# Nanobody variants against D-alanyl carrier protein

The target was D-alanyl carrier protein, which carries D-alanine for the modification of teichoic acids in Gram-positive bacteria. The site was a largely helical surface, with exposed hydrophobic side chains bordered by acidic ones.

Target sequence: MKEKVLEIFIEVTGNDEISEDLDLNLFDAGLLDSLAIIEVLLQLEEKLGIKLQPTDLEREDMSTVNKLTAFLENRK

Starting nanobody (VHH): QLQLVESGGGLVQAGGSMRLSCAASGSISPYMMGWHRQAPGKQRELVAAIAKDIGGYDDSVKGRFTISRDNTKNTVYLQMNSLKVEDTAVYYCARLKKVRRPPFYWGQGTQVTVSS

Predicted structure:
């Protein structure tokens, strides 16, 4: 799970240095914004078969590689 | 390549509403589409994007603008409500590769002017 989440974030942001800190807050770093969320959600469906709408999570749930991984692993 | 033609711009009073349309020359269903705007003396900025049925917005327009698409008509729409003078800009429809990258190409633009 974590490796796929990392891969998605690297693809969306164009920044492979994210792998050096899986707790980096991507919104605070300017690597994600409200618009980029749609690319993350699209890739979760395409790569993992996980269908989410923006209303299914909070920004904080996806602010780091580790947080999004935990969110996805805790889904029912 | 898709030809993109924007329409629906014009003069509107602050607080008013306007709907922009973007007609494409072919299918848009596999693509991410967006609306950019460029105010006088400013950089062109992405304000709304849509991928499949997932819409996203810049914080400056969130809650006021709604992006939608009709894949059977190859058309993208931008519904703009509660318009402000600072929304005055040329609005461009674009086929996007990524939201943080320049688009593949743009339409010619449609002018929106919001008067006080």
């Amino acid at each position: 799970m974590k490796e796929k989440v990392l891969e998605i974030f690297i693809e969306v942001t164009g920044n492979d240095e994210i792998s050096e800190d899986l707790d980096l807050n991507l919104f605070d770093a300017g690597l994600l914004d409200s618009l980029a969320i749609i690319e993350v959600l699209l890739q979760l469906e395409e790569k993992l078969g996980i269908k989410l709408q923006p209303t299914d999570l909070e920004r904080e749930d996806m602010s780091t590689v580790n947080k999004l991984t935990a969110f996805l692993e805790n889904r029912k | 390549q898709l030809q993109l033609v924007e329409s629906g711009g014009g003069l509107v009073q602050a607080g008013g509403s306007m709907r922009l349309s973007c007609a494409a020359s072919g299918s848009i269903s596999p693509y991410m589409m967006g609306w950019h705007r460029q105010a006088p003396g400013k950089q062109r900025e992405l304000v709304a994007a849509i991928a499949k049925d997932i819409g996203g917005y810049d914080d400056s327009v969130k809650g006021r603008f709604t992006i939608s698409r009709d894949n059977t008509k190859n058309t993208v729409y931008l519904q703009m409500n509660s318009l402000k003078v600072e929304d005055t800009a040329v609005y461009y429809c674009a086929r996007l590769k990524k939201v943080r990258r320049p688009p593949f190409y743009w339409g010619q633009g449609t002018q929106v002017t919001v008067s006080s």

Residues are numbered sequentially along each chain, not by an antibody scheme. Every structure and binding outcome here was computed rather than measured.

## R100W

Binder Arg100, in CDR3, hydrogen-bonded to the backbone of target Gly30. With tryptophan introduced, the predicted verdict was impaired binding. The design could not be placed reliably, so its contacts were unknown, but a rigid indole may have been a poor substitute for a flexible hydrogen-bond donor.

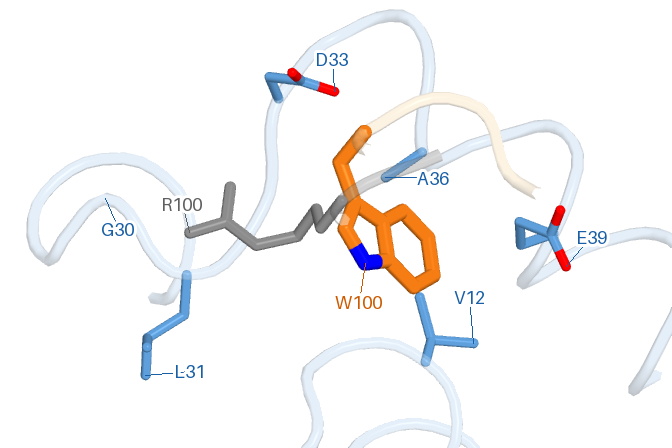
R100W is shown with the old side chain in gray, the new one in orange and target residues, including Gly30, Leu31 and Asp33, in blue. The close-ups each come from a single predicted structure, whose polar contacts are dashed; some don't hold up in repeat predictions, and the text doesn't count them.

## D53K/V99A

Binder Asp53, in CDR2, grazed target Gln53, while CDR3 Val99 lay against target Leu35, Ala36 and Glu39 and hydrogen-bonded to that glutamate through its backbone. This variant was predicted to bind less tightly than the best design so far. Its pose was uncertain. Alanine may have sacrificed hydrophobic contact, although the charge reversal could also have contributed.

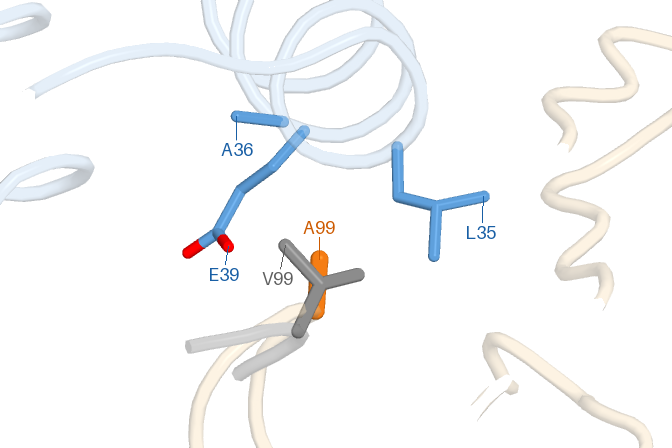
V99A is shown beside target Leu35, Ala36 and Glu39.

## D53Q/D58M

The binder's Asp53 and Asp58 made only glancing contact with target Gln53 and Leu35, respectively. On replacing both, predicted binding suffered. No dependable pose emerged, and the earlier contacts did not explain the cost of removing these CDR2 charges.

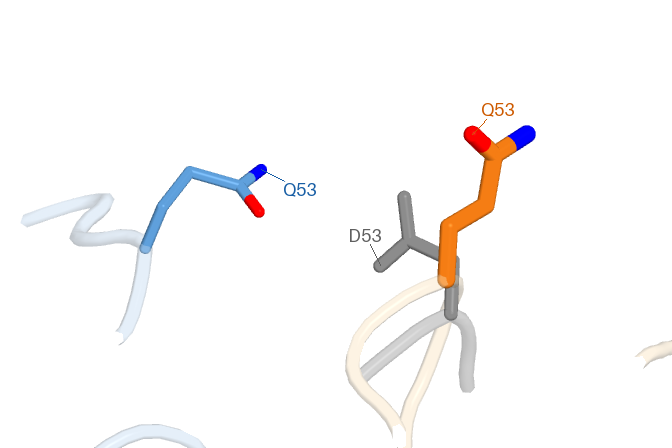
D53Q is shown next to target Gln53.

## V99H/R100L

Binder Val99 rested on target Leu35, Ala36 and Glu39, and neighboring Arg100 bonded to the target's Gly30 backbone. With both mutations in place, the computed verdict was impairment. The binding geometry was unresolved. Histidine may have been too large or polar for valine's place, and leucine could offer no side-chain hydrogen bond.

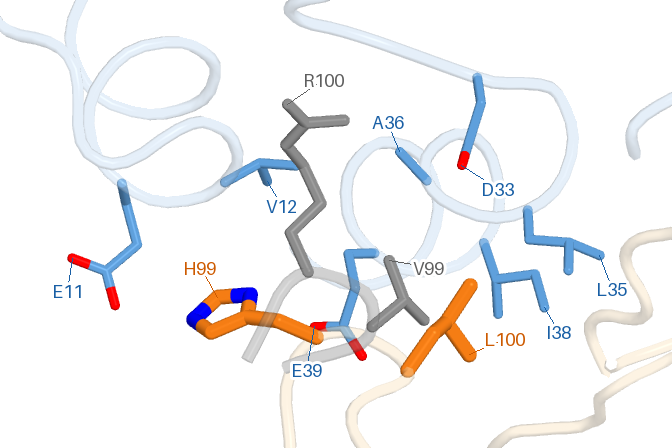
V99H/R100L is shown with target Asp33, Leu35, Ala36 and Glu39.

## M32K/K52F

CDR1 Met32 touched target Ile38 and Glu39, while CDR2 Lys52 lay against target Leu42 and formed a salt bridge with Glu45. The variant was expected to bind more weakly than the best design so far. It had no trustworthy pose. Phenylalanine could not keep the salt bridge, and a new charge beside target Ile38 may have added a penalty.

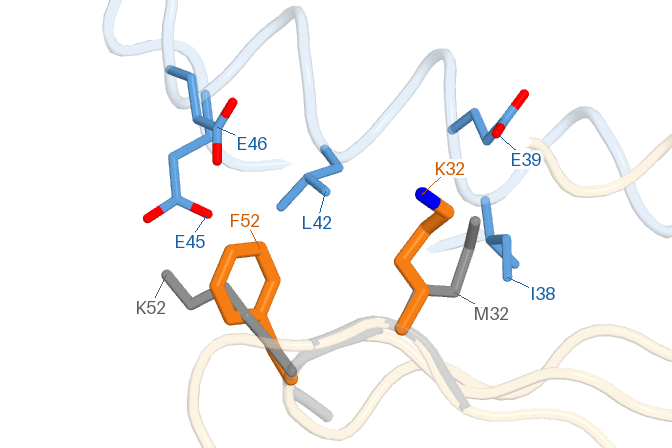
M32K/K52F is laid onto the earlier design's pose, near target Ile38, Glu39, Leu42 and Glu45.

## I54V/R100I

CDR2 Ile54 nestled among target Ile38, Leu41 and Pro54, and binder Arg100 reached the backbone of target Gly30. For this pair, modelled binding suffered. The complex was too uncertain to interpret, but a shorter hydrophobic side chain, a lost hydrogen-bond donor or both could have been responsible.

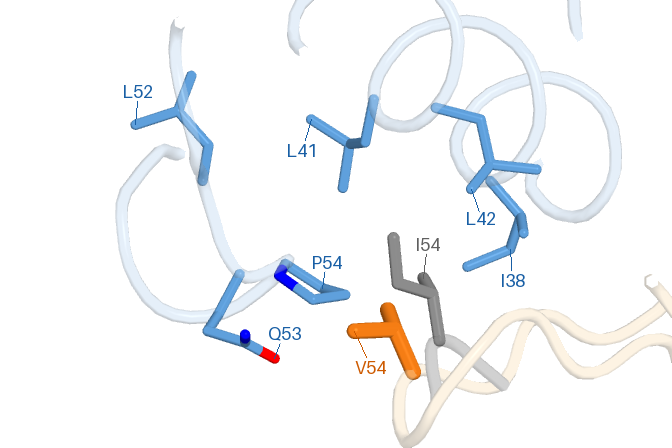
I54V is shown among target Ile38, Leu41 and Pro54.

## K98H

CDR3 Lys98 hydrogen-bonded to the backbone of target Glu11 and leaned on Glu39. With histidine introduced, the predicted verdict was improvement, and K98H was carried forward.

His98 touched both glutamates and hydrogen-bonded to Glu39. Binder Arg101 took over the bond to the target's Glu11 backbone, while binder Val99 lost its packing against Glu39. The gain plausibly came from adding one polar link while a nearby residue preserved the other.

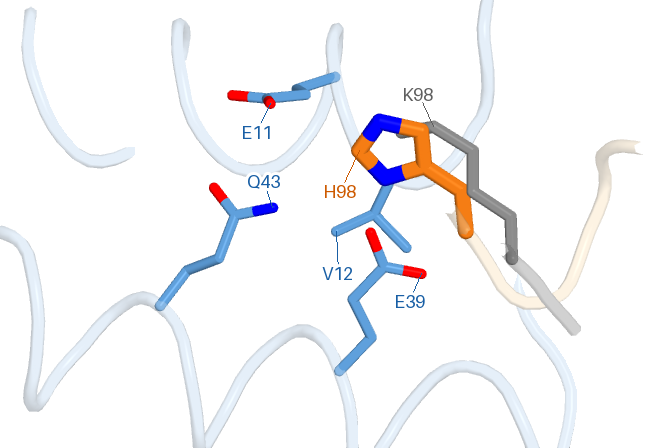
K98H is shown with target Glu11, Val12, Glu39 and Gln43.

## R100H

In the K98H background, binder Arg100 contacted target Thr13 and Leu31, bonded to the Gly30 and Leu31 backbones, and formed a salt bridge with Asp33. The R100H variant was predicted to bind more tightly than the best design so far, and the mutation was kept.

His100 hydrogen-bonded to target Asp33 and lay against both Asp33 and Leu35. A compact polar ring may have suited this edge better than a long, flexible chain, although the contacts alone did not explain why it outweighed arginine's network.

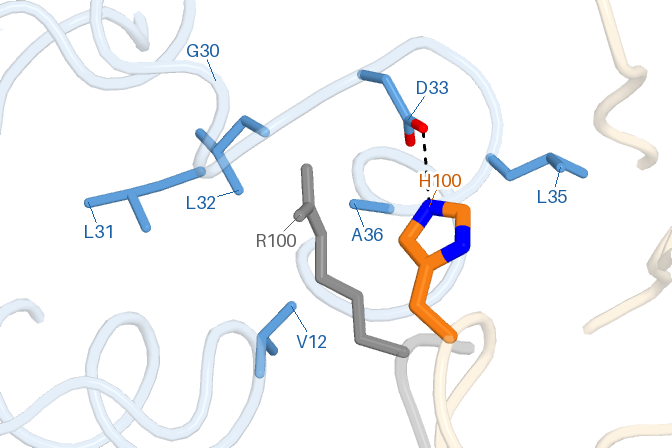
R100H is shown near target Gly30, Leu31, Asp33 and Leu35.

## A49I/A51D

In CDR2, Ala49 skimmed target Leu35 and Ala51 sat against target Leu42. With these mutations, predicted binding suffered badly.

Ile49 reached target Leu35 and Ile38, and Asp51 remained against Leu42. Binder Asp59 gained a hydrogen bond to target Ser34, but binder Met32 and His100 lost packing contacts. A carboxylate pressed against leucine was a likely liability, though crowding by isoleucine could not be excluded.

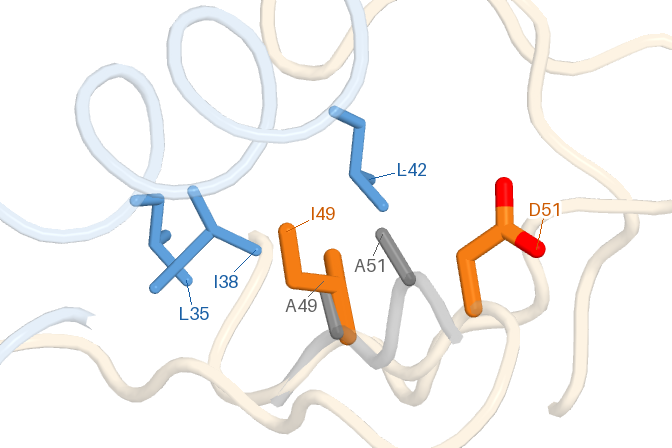
A49I/A51D is shown against target Leu35, Ile38 and Leu42.

## D58Y/V99I

Binder Asp58 scarcely reached target Leu35, while binder Val99 covered Leu35 and Ala36 and kept its backbone bond to Glu39. Once both were replaced, the computed verdict was impairment.

Tyr58 stayed peripheral. Ile99 retained valine's contacts and added target Ile38, while binder Lys62 lost a hydrogen bond to target Ser34. The extra bulk may have disturbed the fit, but the contacts gave no clear cause.

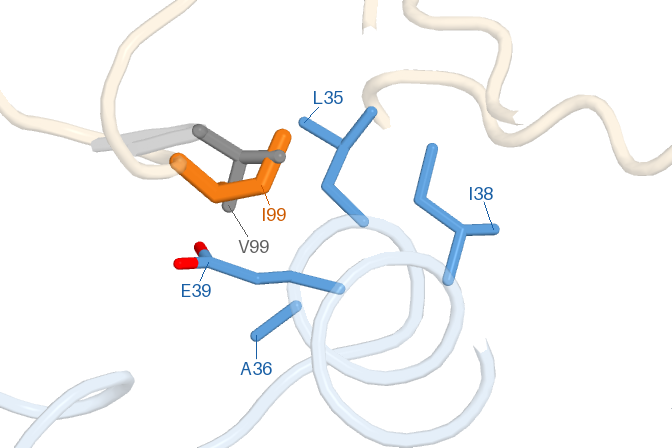
V99I is shown with target Leu35, Ala36, Ile38 and Glu39.

## K52R

At this stage, binder Lys52 rested against target Leu42. The arginine variant was predicted to bind about as tightly as the best design so far, and was not carried forward.

Arg52 formed a salt bridge with target Glu45 and a hydrogen bond to the target's Leu52 backbone. It also left Leu42 and approached the like charge of target Lys51, so gains and penalties may have cancelled.

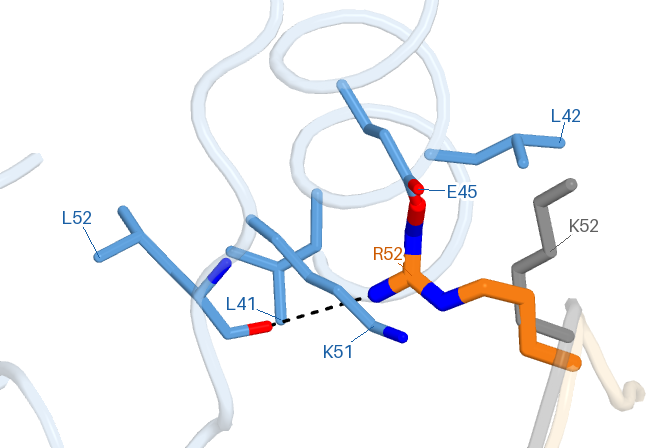
K52R is shown near target Leu42, Glu45, Lys51 and Leu52.

## G56R/Y57F

In CDR2, Gly56 lay just within reach of target Leu35 and Ile38, and Tyr57 brushed target Ser34 and Leu35. Here, modelled binding suffered greatly. No reliable arrangement was found. Arginine may have brought charge onto a hydrophobic surface, but its effect was not separated from the loss of the tyrosine hydroxyl.

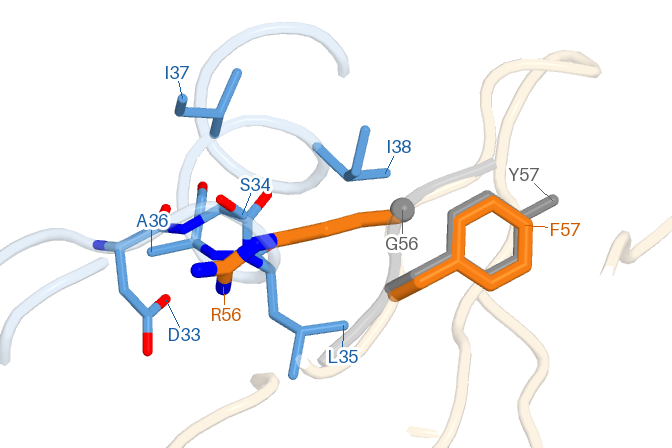
G56R/Y57F is laid onto the earlier design's pose, beside target Ser34, Leu35, Ile37 and Ile38.

## G56M/H98K

Binder Gly56 had little contact with target Leu35 and Ile38, while binder His98 touched target Glu11 and hydrogen-bonded to Glu39. With both mutations introduced, the predicted verdict was a large improvement, and both were carried forward.

Met56 settled against target Ile37, Ile38 and Pro54. Lys98 bonded to the backbones of target Glu11 and Val12 and formed a salt bridge with Glu39. Binder Asp53 and Asp59 gained hydrogen bonds to target Gln53 and Ser34, respectively, and binder Met32 traded target Glu39 for Ile38. Binder Lys62 lost its bond to Ser34, and His100 its contact with Leu35.

Since lysine had earlier fared worse than histidine, methionine filling a hydrophobic patch was the more plausible source of the gain. No design tested G56M alone, however, and the two may have cooperated.

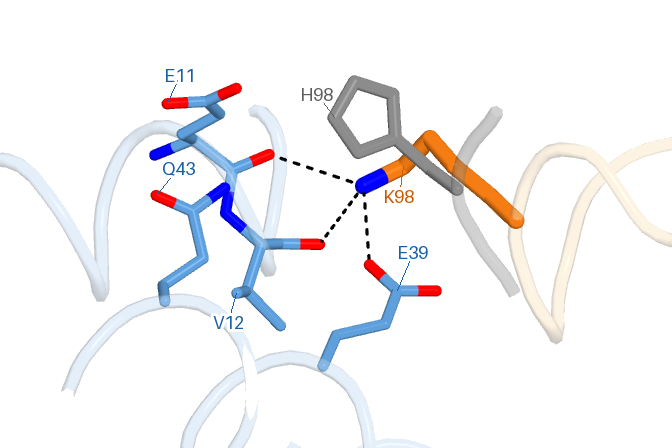
H98K is shown with target Glu11, Val12, Glu39 and Gln43.

## I54V/V99H

Binder Ile54 contacted target Ile38, Leu41 and Pro54, while binder Val99 met target Leu35, Ala36 and, through its backbone, Glu39. This variant was predicted to bind far less tightly than the best design so far. Its placement was uncertain. Both mutations had appeared in other unfavorable pairs, suggesting closely fitted hydrophobic positions, though neither was tested singly.

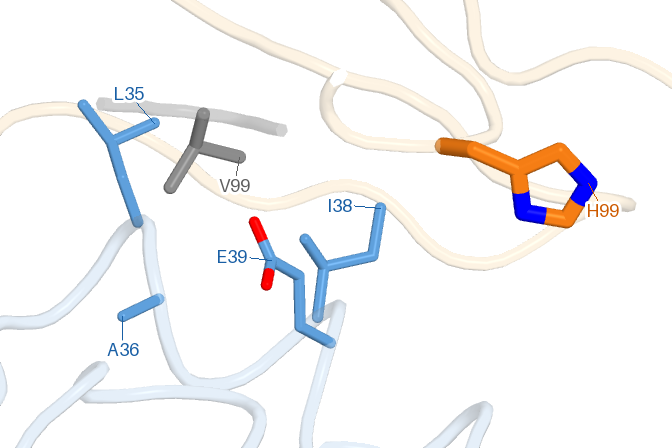
V99H is laid onto the earlier design's pose, near target Leu35, Ala36, Ile38 and Glu39.

## K98G

Binder Lys98 linked the target's Glu11 and Val12 backbones with its Glu39 side chain. On substitution with glycine, computed binding suffered severely.

Gly98 hardly reached Glu39, and the pose shifted. Binder Arg101 picked up target Glu11 and Gly14, and binder Met32 moved from target Ile38 to Glu39. Binder Ala51 and Asp53 lost their contacts with target Leu42 and Gln53. Lysine therefore seemed to help orient the whole nanobody.

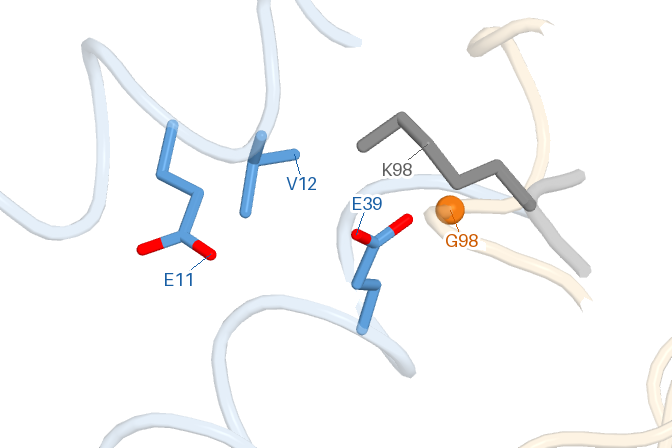
K98G is shown beside target Glu11, Val12 and Glu39.

## K98V

This mutation replaced the same binder lysine, with its hydrogen bonds to target Glu11 and Val12 and its salt bridge to Glu39. With valine there, the predicted verdict was severe impairment. No credible pose was obtained. A short, nonpolar side chain presumably could not serve a site lined with oxygen atoms.

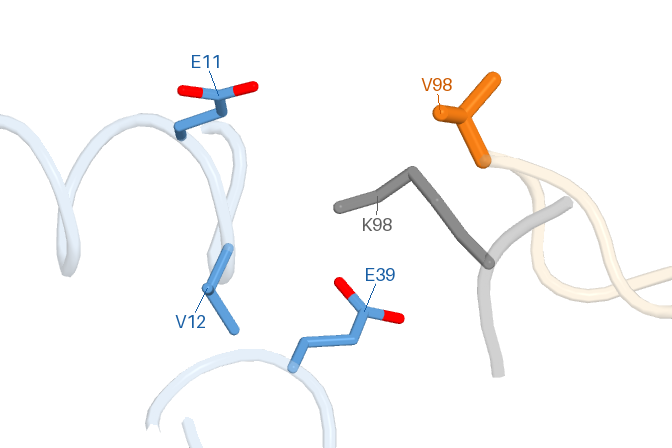
K98V is laid onto the earlier design's pose, next to target Glu11, Val12 and Glu39.

## The resulting design

The best design overall came from the G56M/H98K step. With lysine restored at position 98, it differed from the start only by G56M/R100H. It was predicted to bind far better than the start, and its interface was modelled with confidence.

Final sequence: QLQLVESGGGLVQAGGSMRLSCAASGSISPYMMGWHRQAPGKQRELVAAIAKDIGMYDDSVKGRFTISRDNTKNTVYLQMNSLKVEDTAVYYCARLKKVHRPPFYWGQGTQVTVSS

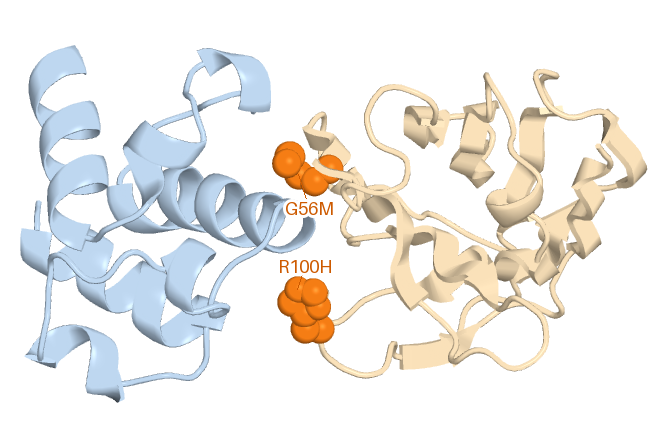
The whole final complex is shown with the target in pale blue, the binder in pale orange and the G56M/R100H side chains as orange spheres.

## What this target wants from a binder

The predictions favored a closely fitted hydrophobic center. Binder Ile54 and Met56 together covered target Ile37, Ile38, Leu41 and Pro54, with binder Met32 also on Ile38 and the small Ala51 on target Leu42. Binder Val99 met target Leu35 and Ala36, supported at Leu35 by binder Leu46 and Asp58.

Around that center, they favored polar partners for the acidic rim. Binder position 98 did best with a hydrogen-bond donor, lysine or histidine, facing target Glu11 and Glu39. Histidine at binder position 100 suited target Asp33, and lysine or arginine at 52 could pair with target Glu45. Binder Asp53 bonded to target Gln53, and binder Asp59 to target Ser34 and Arg59.

The predictions disfavored glycine or valine at binder position 98 and tryptophan at 100. Less directly, paired mutations argued against charges at 32, 51 or 56, shortening Ile54, replacing Val99 or Asp58, and making 52 or 100 nonpolar.